Q: How does a binder grip a surface where exposed aromatic rings lie among charged side chains and bare backbone? That is the problem posed by this site on a type III secretion system SseB-like protein from Micrococcales. The binder is a nanobody, numbered sequentially rather than by an antibody scheme.

Target: MEGTEIAADDAAFRSDSLASALEAQDTVAVALALRNDGVIVPLLDVEGPVQVRVFRRGDADKYMLLLFSSAATYVTMVPEESDHRVLKYDAATLLEFLQQNVGVLEAVWFDVAGPHAMQAAPEDVIAALELPRAE

Starting nanobody: QVQLQESGGGLVQPGGSLRLSCAASGSTTRIIFQGWYRQAPGKQREQVATILLGGNTFYADSVKGRFTISRDNAKNTVYLQMNSLKPEDTAVYYCNAETLGVDGIFEESWGQGTQVTVSS

Predicted structure:
């Protein structure tokens, strides 16, 4: 394993419903997958509290939040790194993170290095996660 | 690092077509974003078309349906097919590539630019 302690096909570290929604390029299905399943979030390799790894283009003053349908699609973006730390966020955790950080985020990308990448505005993801739940 | 060389610019009549090419060399296997930007006199550089490592493409609204970005991985070359050209498309077109650095900052590479002039 490429230095990661996480098996790429482990259900705790993938969302098959998100992967399918991205393959279809269906924004409603993506929102449902985020609400009903979750998303893989890359982490900084640091001691102490868990910290989400965010990314930045060139000299931009705001960051991108890169989210993944699986640990495998994250490893594809950073295959030369020896440590690939991820967590799976549920809807509530993702919403809280976005609300706390929307002021410093310029974009959300899903599976940016994969065959079915999708970009979203952070505010649109927040709005999708805030919709009333179905029973 | 990545080095980029554009070609294919020139003078064309309104309604005409041009195809720009951008040949990449160096460490090309980890380019996450590739694409084209343009800058008209007195204006800021603007995104035109982007192609991702996985093949997905994105376009500025002003060029949708007229421009097509594509990539030939065997030649490490990205193309911009520009159809139905308008005087408003007159600009220097720059090829761009972005690779992820170890610190989470994407490293940008730019070509020197190629002039496209749309005039009767």
């Amino acid at each position: 394993m490429e230095g990661t302690e996480i098996a790429a096909d482990d259900a705790a570290f993938r969302s098959d419903s998100l992967a399918s929604a991205l393959e279809a390029q269906d924004t409603v299905a993506v929102a449902l997958a985020l609400r009903n399943d979750g998303v893989i979030v890359p982490l900084l390799d640091v001691e102490g509290p868990v910290q989400v790894r965010v990314f930045r283009r060139g000299d931009a003053d705001k960051y991108m939040l890169l989210l993944f349908s699986s640990a495998a699609t994250y490893v594809t973006m950073v295959p030369e790194e020896s440590d690939h730390r991820v967590l799976k966020y549920d809807a509530a955790t993702l919403l809280e993170f976005l609300q706390q950080n929307v002021g410093v985020l310029e974009a959300v990308w899903f599976d940016v290095a994969g065959p079915h990448a999708m970009q979203a505005a952070p505010e649109d993801v927040i709005a999708a996660l805030e919709l009333p739940r179905a029973e | 690092q990545v080095q980029l060389q554009e070609s294919g610019g020139g003078l064309v009549q309104p309604g005409g077509s041009l195809r720009l090419s951008c040949a990449a060399s160096g460490s090309t296997t980890r380019i996450i974003f590739q694409g084209w930007y343009r800058q008209a006199p007195g204006k800021q550089r603007e995104q035109v078309a982007t192609i991702l490592l996985g093949g997905n493409t994105f376009y500025a609204d002003s060029v949708k349906g007229r421009f097509t970005i594509s990539r030939d991985n065997a030649k490490n070359t990205v193309y911009l097919q520009m159809n139905s050209l308008k005087p408003e498309d007159t600009a220097v077109y720059y090829c761009n590539a972005e690779t992820l650095g170890v610190d989470g900052i994407f490293e940008e590479s730019w070509g020197q630019g190629t002039q496209v002039t749309v005039s009767s």

A: Rings generally want nonpolar cover, while buried charges and backbone groups need polar partners. All structures and effects here are computed predictions, and real binding may differ.

Q: The first design changes phenylalanine 106 to aspartate in CDR3. The ring rests on target Met64, and its backbone hydrogen-bonds to target Arg56 and Gly58. Is that a gain or a loss for binding?

A: A large predicted loss, so the starting design remains the baseline. No reliable bound arrangement emerges. Aspartate could make the same backbone bonds, so the likely trouble is a charge replacing a ring against nonpolar surface.

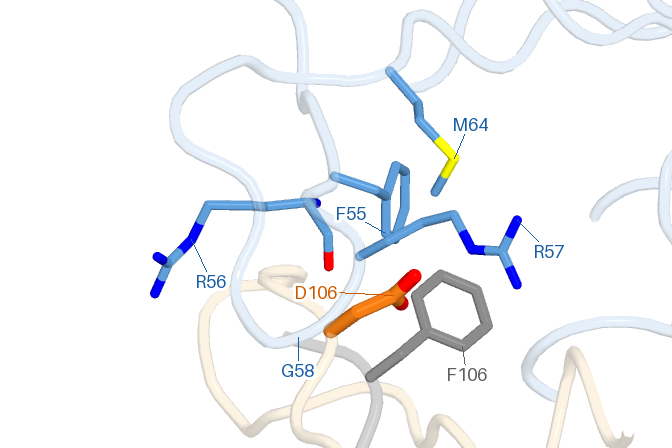
Phenylalanine 106 to aspartate, with the old side chain gray, the new one orange, and target Arg56, Gly58 and Met64 blue. Throughout, dashed lines are the polar contacts of just the one model drawn; the text follows the consensus of the predictions, so the two can differ.

Q: Take phenylalanine 33 to leucine in CDR1 with leucine 52 to glutamine in CDR2. Both original residues touch target Trp109, and the phenylalanine also meets target Arg57 and Val112. Would you estimate that this strengthens, weakens or preserves binding?

A: Weakens it greatly, by this estimate. The nanobody cannot be placed with confidence. Poorer nonpolar cover for the tryptophan is plausible, though either change could be responsible.

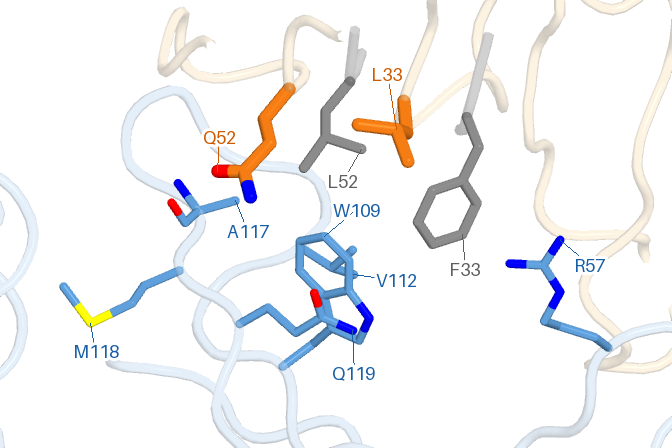
Phenylalanine 33 to leucine and leucine 52 to glutamine, near target Arg57, Trp109 and Val112.

Q: Characterise the effect of leucine 52 to arginine alone, at that same contact with target Trp109.

A: Very unfavourable: predicted binding suffers, and no convincing complex forms. A long, charged side chain probably fits badly where leucine covers the ring.

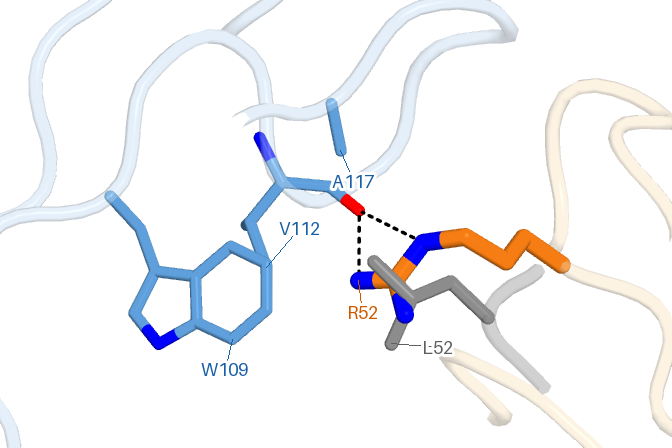
Leucine 52 to arginine, beside target Trp109, Val112 and Ala117.

Q: In CDR3, Gly104 bonds backbone to backbone with target Arg56. Does glycine 104 to aspartate favour binding or disfavour it?

A: Favours it, as modelled, and this becomes the baseline. The aspartate keeps the backbone bond, lies against target Arg53 and Phe55, and forms a salt bridge with that arginine. Binder Phe106 also reaches target Leu66. The new charge pair is the likeliest reason.

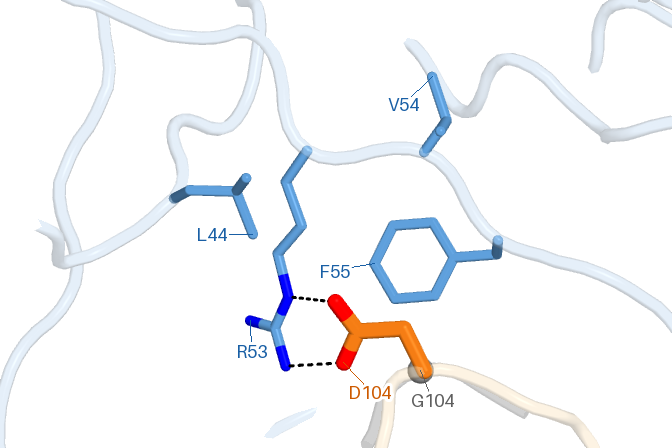
Glycine 104 to aspartate, near target Arg53 and Phe55.

Q: Say what arginine 30 to asparagine with isoleucine 105 to threonine does to the interaction. The CDR1 arginine touches target Pro79 and salt-bridges to target Glu80; the CDR3 isoleucine touches target Arg56 and Gly58.

A: Nothing notable; the predicted interaction holds, and the baseline stays. Asparagine keeps the proline contact and hydrogen-bonds to the glutamate, while threonine touches only the glycine. The hydrogen bond may make up for the lost salt bridge.

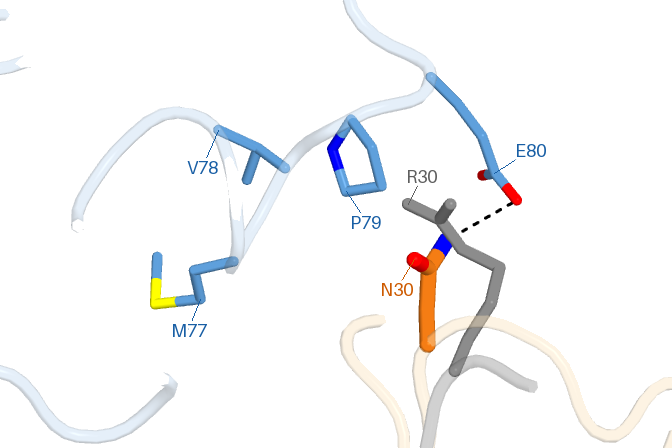
Arginine 30 to asparagine, beside target Pro79 and Glu80.

Q: Is isoleucine 32 to valine with glutamate 108 to alanine a gain or a loss? The CDR1 isoleucine sits on target Val112, and the CDR3 glutamate grazes target Gly58.

A: Seemingly a wash in the prediction, so neither is kept. Valine holds the same contact, and alanine has no lasting partner. The trimmed atoms probably contribute little.

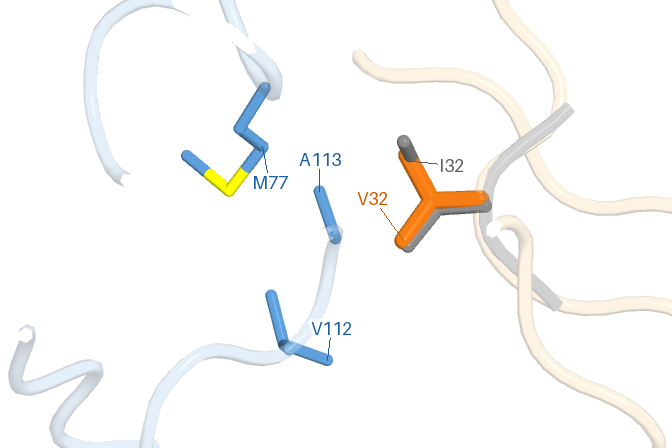
Isoleucine 32 to valine, near target Met77, Val112 and Ala113.

Q: In CDR2, Asn56 lies against target His116 and Ala117, bonding to the alanine's backbone. What is your best estimate for asparagine 56 to serine?

A: It strengthens binding, by this estimate, and joins the baseline. Serine hydrogen-bonds to the backbone of target Gly114, Pro115 and Ala117. Binder Leu52 now meets target Val112, and binder Phe58 meets target Ala117. The shorter side chain probably lets CDR2 settle closer to this loop.

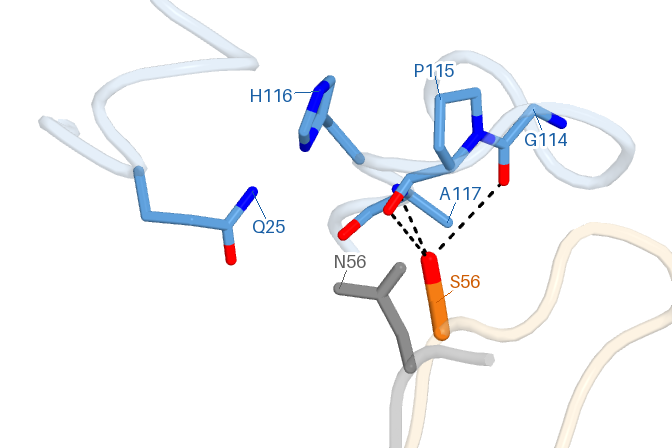
Asparagine 56 to serine, along the target loop from Gly114 to Ala117.

Q: Characterise arginine 30 to asparagine on its own. In this baseline, the arginine only brushes target Val78 and Glu80.

A: Neutral: computed binding is essentially unaltered, and arginine stays. Asparagine makes only faint contact with the glutamate, suggesting a peripheral position.

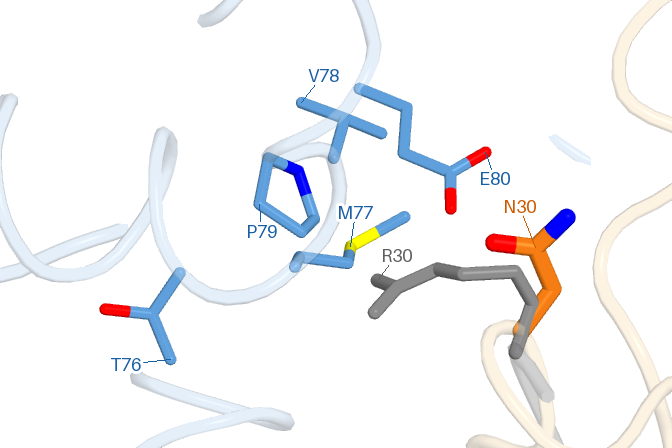
Arginine 30 to asparagine, near target Val78, Pro79 and Glu80.

Q: Does leucine 52 to methionine with aspartate 104 to histidine favour binding or disfavour it? The leucine touches target Trp109 and Val112, and the aspartate pairs with target Arg53.

A: Strongly disfavours it, in the prediction. Methionine keeps the leucine's contacts and adds target Ala117. Histidine retains target Phe55 and the backbone bond but loses the arginine altogether. The missing salt bridge is the natural suspect, although methionine may share the blame.

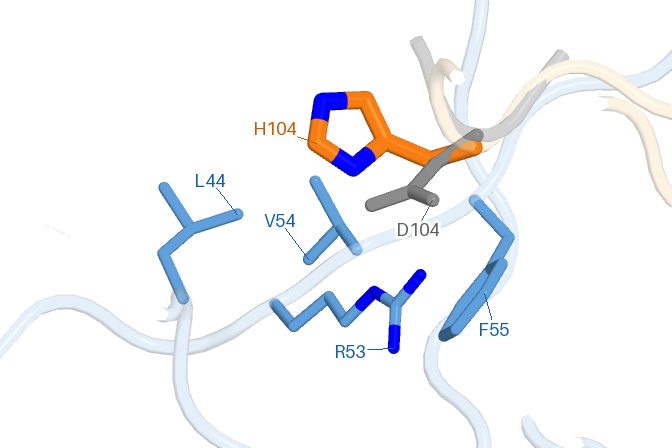
Aspartate 104 to histidine, beside target Arg53 and Phe55.

Q: Say what phenylalanine 58 to methionine does. This CDR2 ring leans on target Trp109 and Ala117.

A: Nothing notable; the modelled interaction holds, and phenylalanine stays. Methionine keeps those partners and adds target Met118, so a flexible nonpolar chain can apparently stand in for the ring.

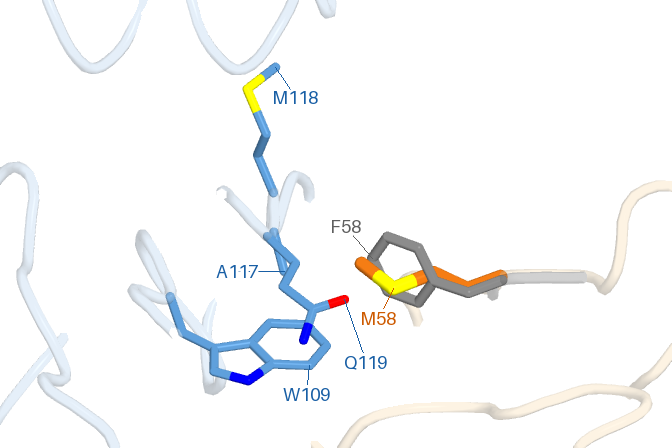
Phenylalanine 58 to methionine, near target Trp109, Ala117 and Met118.

Q: Consider leucine 52 to isoleucine with phenylalanine 106 to leucine. The former residue covers target Trp109 and Val112, the latter target Phe55, Met64 and Leu66. Gain or loss?

A: Seemingly neither, as computed, so the baseline stands. Isoleucine keeps the same partners. The new leucine preserves the backbone bonds and touches target Arg57 and Met64. Elsewhere, binder Phe33 gains target Arg57, binder Leu53 gains target Met77, and binder Gly54 bonds to the backbone of target Val112, while binder Ser56 releases target Gly114. These shifts may balance out.

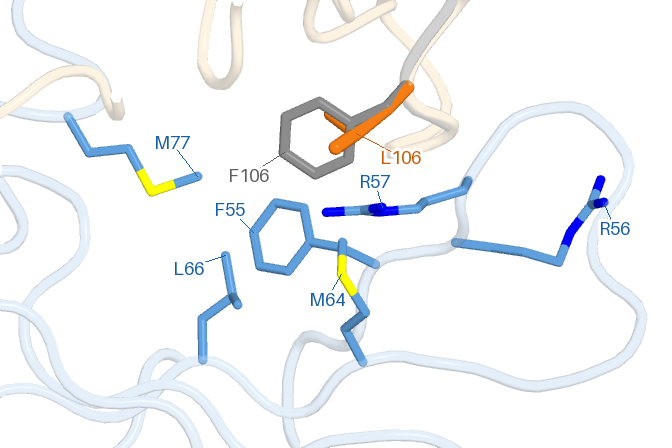
Phenylalanine 106 to leucine, among target Phe55, Arg57, Met64 and Leu66.

Q: What is your estimate for threonine 29 to serine with glutamate 108 to asparagine? The CDR1 threonine has no stable contact, and the glutamate skims target Gly58.

A: They strengthen binding, by this estimate, and both enter the baseline. Serine lightly touches target Glu80, and asparagine grazes target Gly58 and Asp59. Binder Phe33 gains target Arg57, while binder Ser56 loses its bond to target Gly114. Removing a negative charge near the target's aspartate may help, but such faint contacts do not explain the gain or show which change matters.

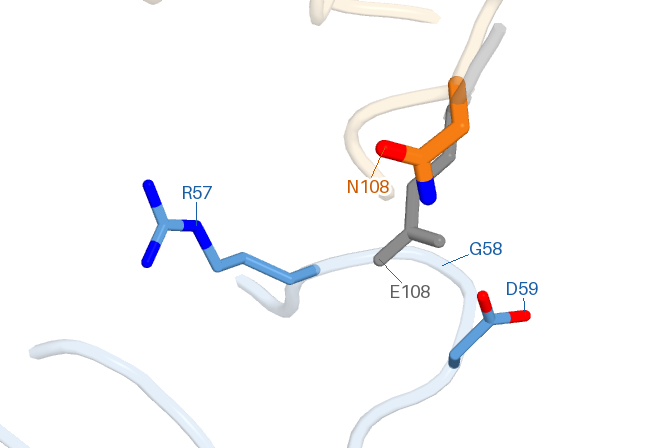
Glutamate 108 to asparagine, near target Arg57, Gly58 and Asp59.

Q: Characterise serine 56 to glutamine. The serine bonds to the backbone of target Pro115 and Ala117.

A: Unfavourable: expected binding suffers. Glutamine keeps the alanine bond, touches target His116 and bonds to target Gln25, but loses the proline bond. Binder Phe33, Leu52 and Phe58 lose target Met64, Val112 and Ala117, respectively. The longer chain probably props the surfaces apart.

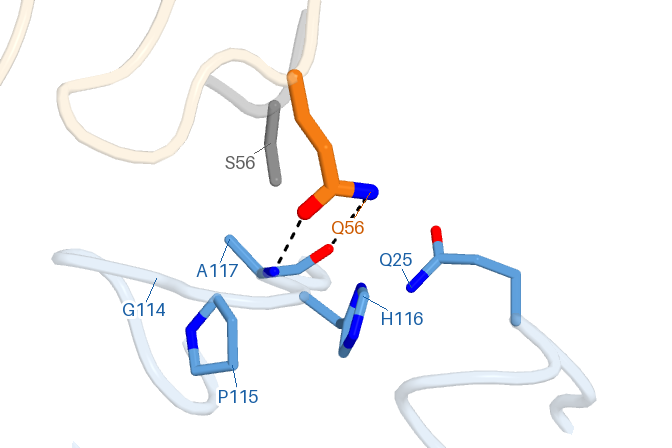
Serine 56 to glutamine, near target Gln25, Pro115, His116 and Ala117.

Q: Does aspartate 104 to tryptophan favour binding or disfavour it? The aspartate rests on target Phe55 and salt-bridges to target Arg53.

A: Disfavours it heavily, as modelled. Tryptophan touches both, adds target Leu44 and keeps the backbone bond, but the salt bridge goes, and binder Ile32 loses target Val112. Extra surface apparently cannot replace the charge pair.

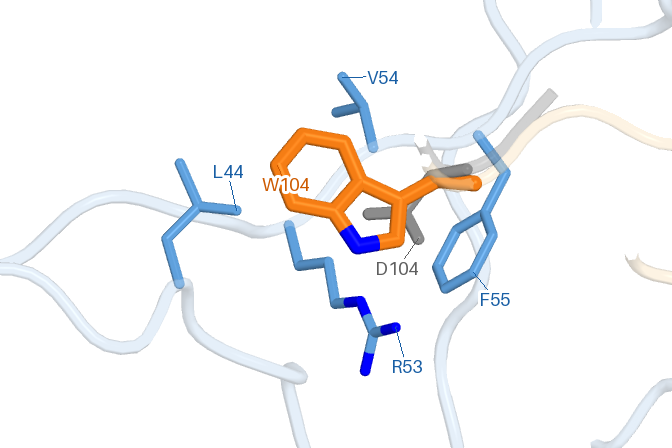
Aspartate 104 to tryptophan, beside target Leu44, Arg53 and Phe55.

Q: Say what aspartate 104 to tryptophan does alongside asparagine 108 to serine. The aspartate pairs with target Arg53, and the asparagine brushes target Gly58 and Asp59.

A: The pair greatly loosens the predicted interaction. Tryptophan keeps the backbone bond but lies against target Leu44, Val54 and Tyr63. Serine bonds to the backbone of target Gly58 and binder Tyr37 to target Arg57, while binder Phe33 loses target Val112. Again, new contacts seem unable to offset the missing salt bridge.

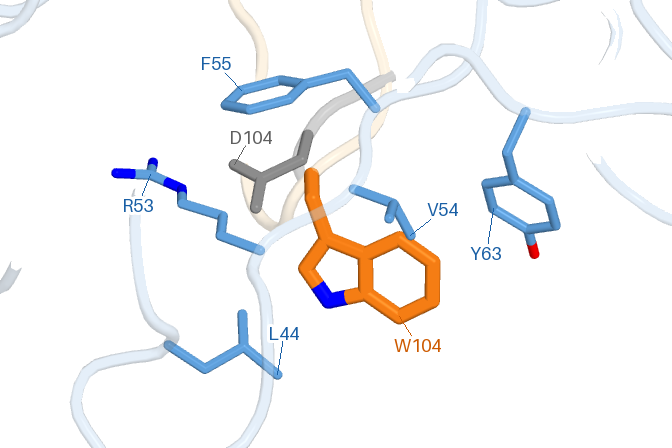
Aspartate 104 to tryptophan, among target Leu44, Arg53, Val54 and Tyr63.

Q: Is glycine 54 to isoleucine with phenylalanine 106 to tryptophan a gain or a loss? The CDR2 glycine skims target Ala113, Gly114 and Pro115; the ring sits on target Phe55 and Met64.

A: A large predicted loss, with no trustworthy bound structure. Both changes add bulk, so crowding at either position is plausible.

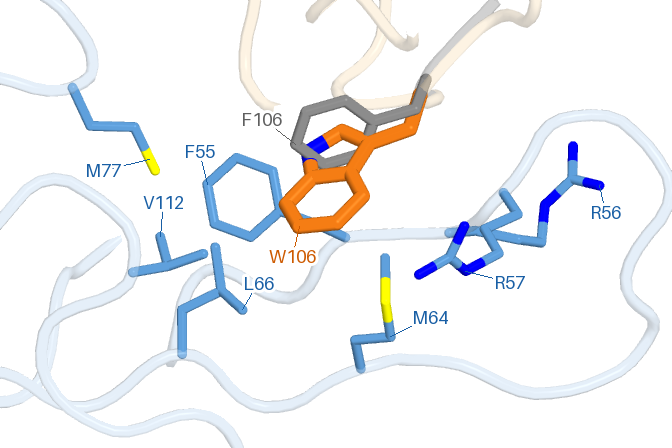
Phenylalanine 106 to tryptophan, near target Phe55, Met64 and Leu66.

Q: What is your estimate for leucine 52 to isoleucine alone, where leucine meets target Trp109 and Val112?

A: It weakens binding, by this estimate. Isoleucine keeps those contacts, and binder Ser29 bonds to target Glu80, but binder Ile32 loses target Val112 and binder Phe33 loses target Arg57 and Met64. Branching nearer the backbone may disturb CDR1. The earlier neutral design also carries leucine at 106 and has a different baseline, so the cost seems to depend on context.

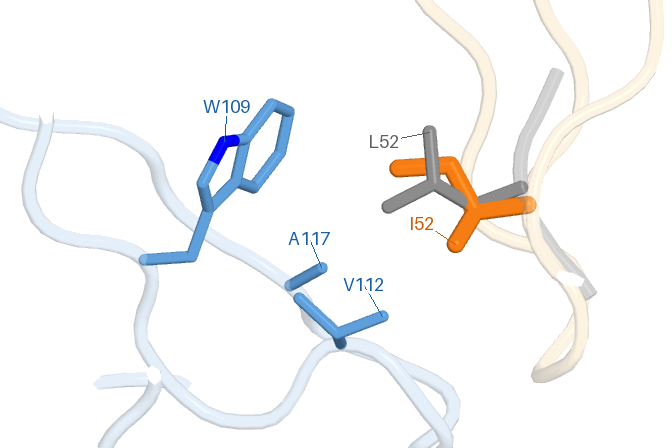
Leucine 52 to isoleucine, beside target Trp109, Val112 and Ala117.

Q: Characterise leucine 53 to asparagine with aspartate 104 to phenylalanine. The CDR2 leucine touches target Ala113; the aspartate engages target Arg53, Phe55 and Arg56.

A: Very unfavourable: computed binding suffers. Asparagine only grazes target Val112 and Ala113. Phenylalanine touches target Arg53 and Phe55 but lacks both the salt bridge and the backbone bond. Gains elsewhere, including a bond from binder Asn108 to target Asp59, do not compensate. This fits a preference for aspartate, though the changes cannot be separated.

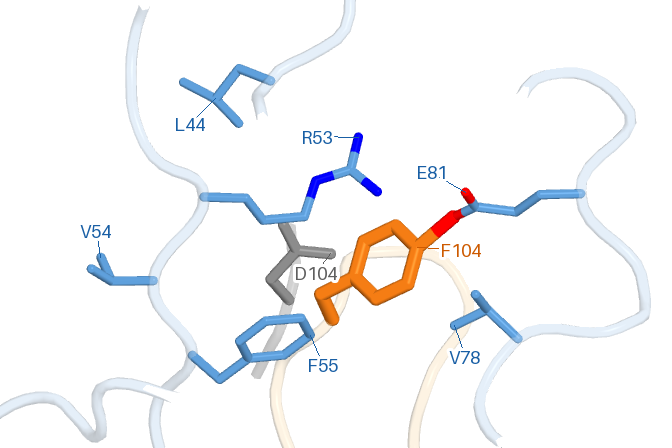
Aspartate 104 to phenylalanine, near target Leu44, Arg53 and Phe55.

Q: Which design comes out best overall?

A: The one carrying threonine 29 to serine, asparagine 56 to serine, glycine 104 to aspartate and glutamate 108 to asparagine. It is predicted to bind far better than the start, with a confidently modelled interface.

Its sequence: QVQLQESGGGLVQPGGSLRLSCAASGSTSRIIFQGWYRQAPGKQREQVATILLGGSTFYADSVKGRFTISRDNAKNTVYLQMNSLKPEDTAVYYCNAETLGVDDIFENSWGQGTQVTVSS

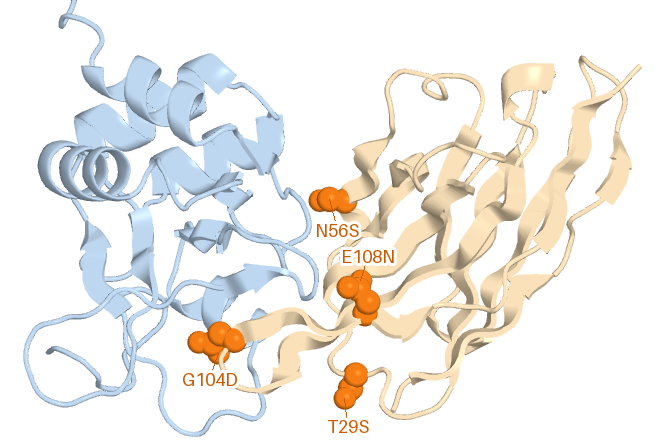
The whole final complex, with the target pale blue, the binder pale orange, and side chains that differ from the start as orange spheres.

Q: What does this target want from a binder?

A: The predictions favour a CDR3 that pairs its backbone with target Arg56 and Gly58 and offers acids to the neighbouring arginines. Binder Asp104 meets target Arg53, and binder Glu98, never varied, meets target Arg57. Binder position 106 suits phenylalanine, or perhaps leucine, against target Met64.

Around target Trp109, they favour nonpolar cover from binder Phe33, Leu52 and either phenylalanine or methionine at 58. A small serine at binder position 56 suits the backbone of the adjacent target loop. Binder positions 30, 32 and 105 appear tolerant, while Ser29 and Asn108 are supported only as a pair.

On the binder, the predictions argue against rings at 104, aspartate at 106, arginine or a lone isoleucine change at 52, glutamine at 56, and enlarging 54 and 106 together. Matched charge and close fit appear to count for more than added bulk.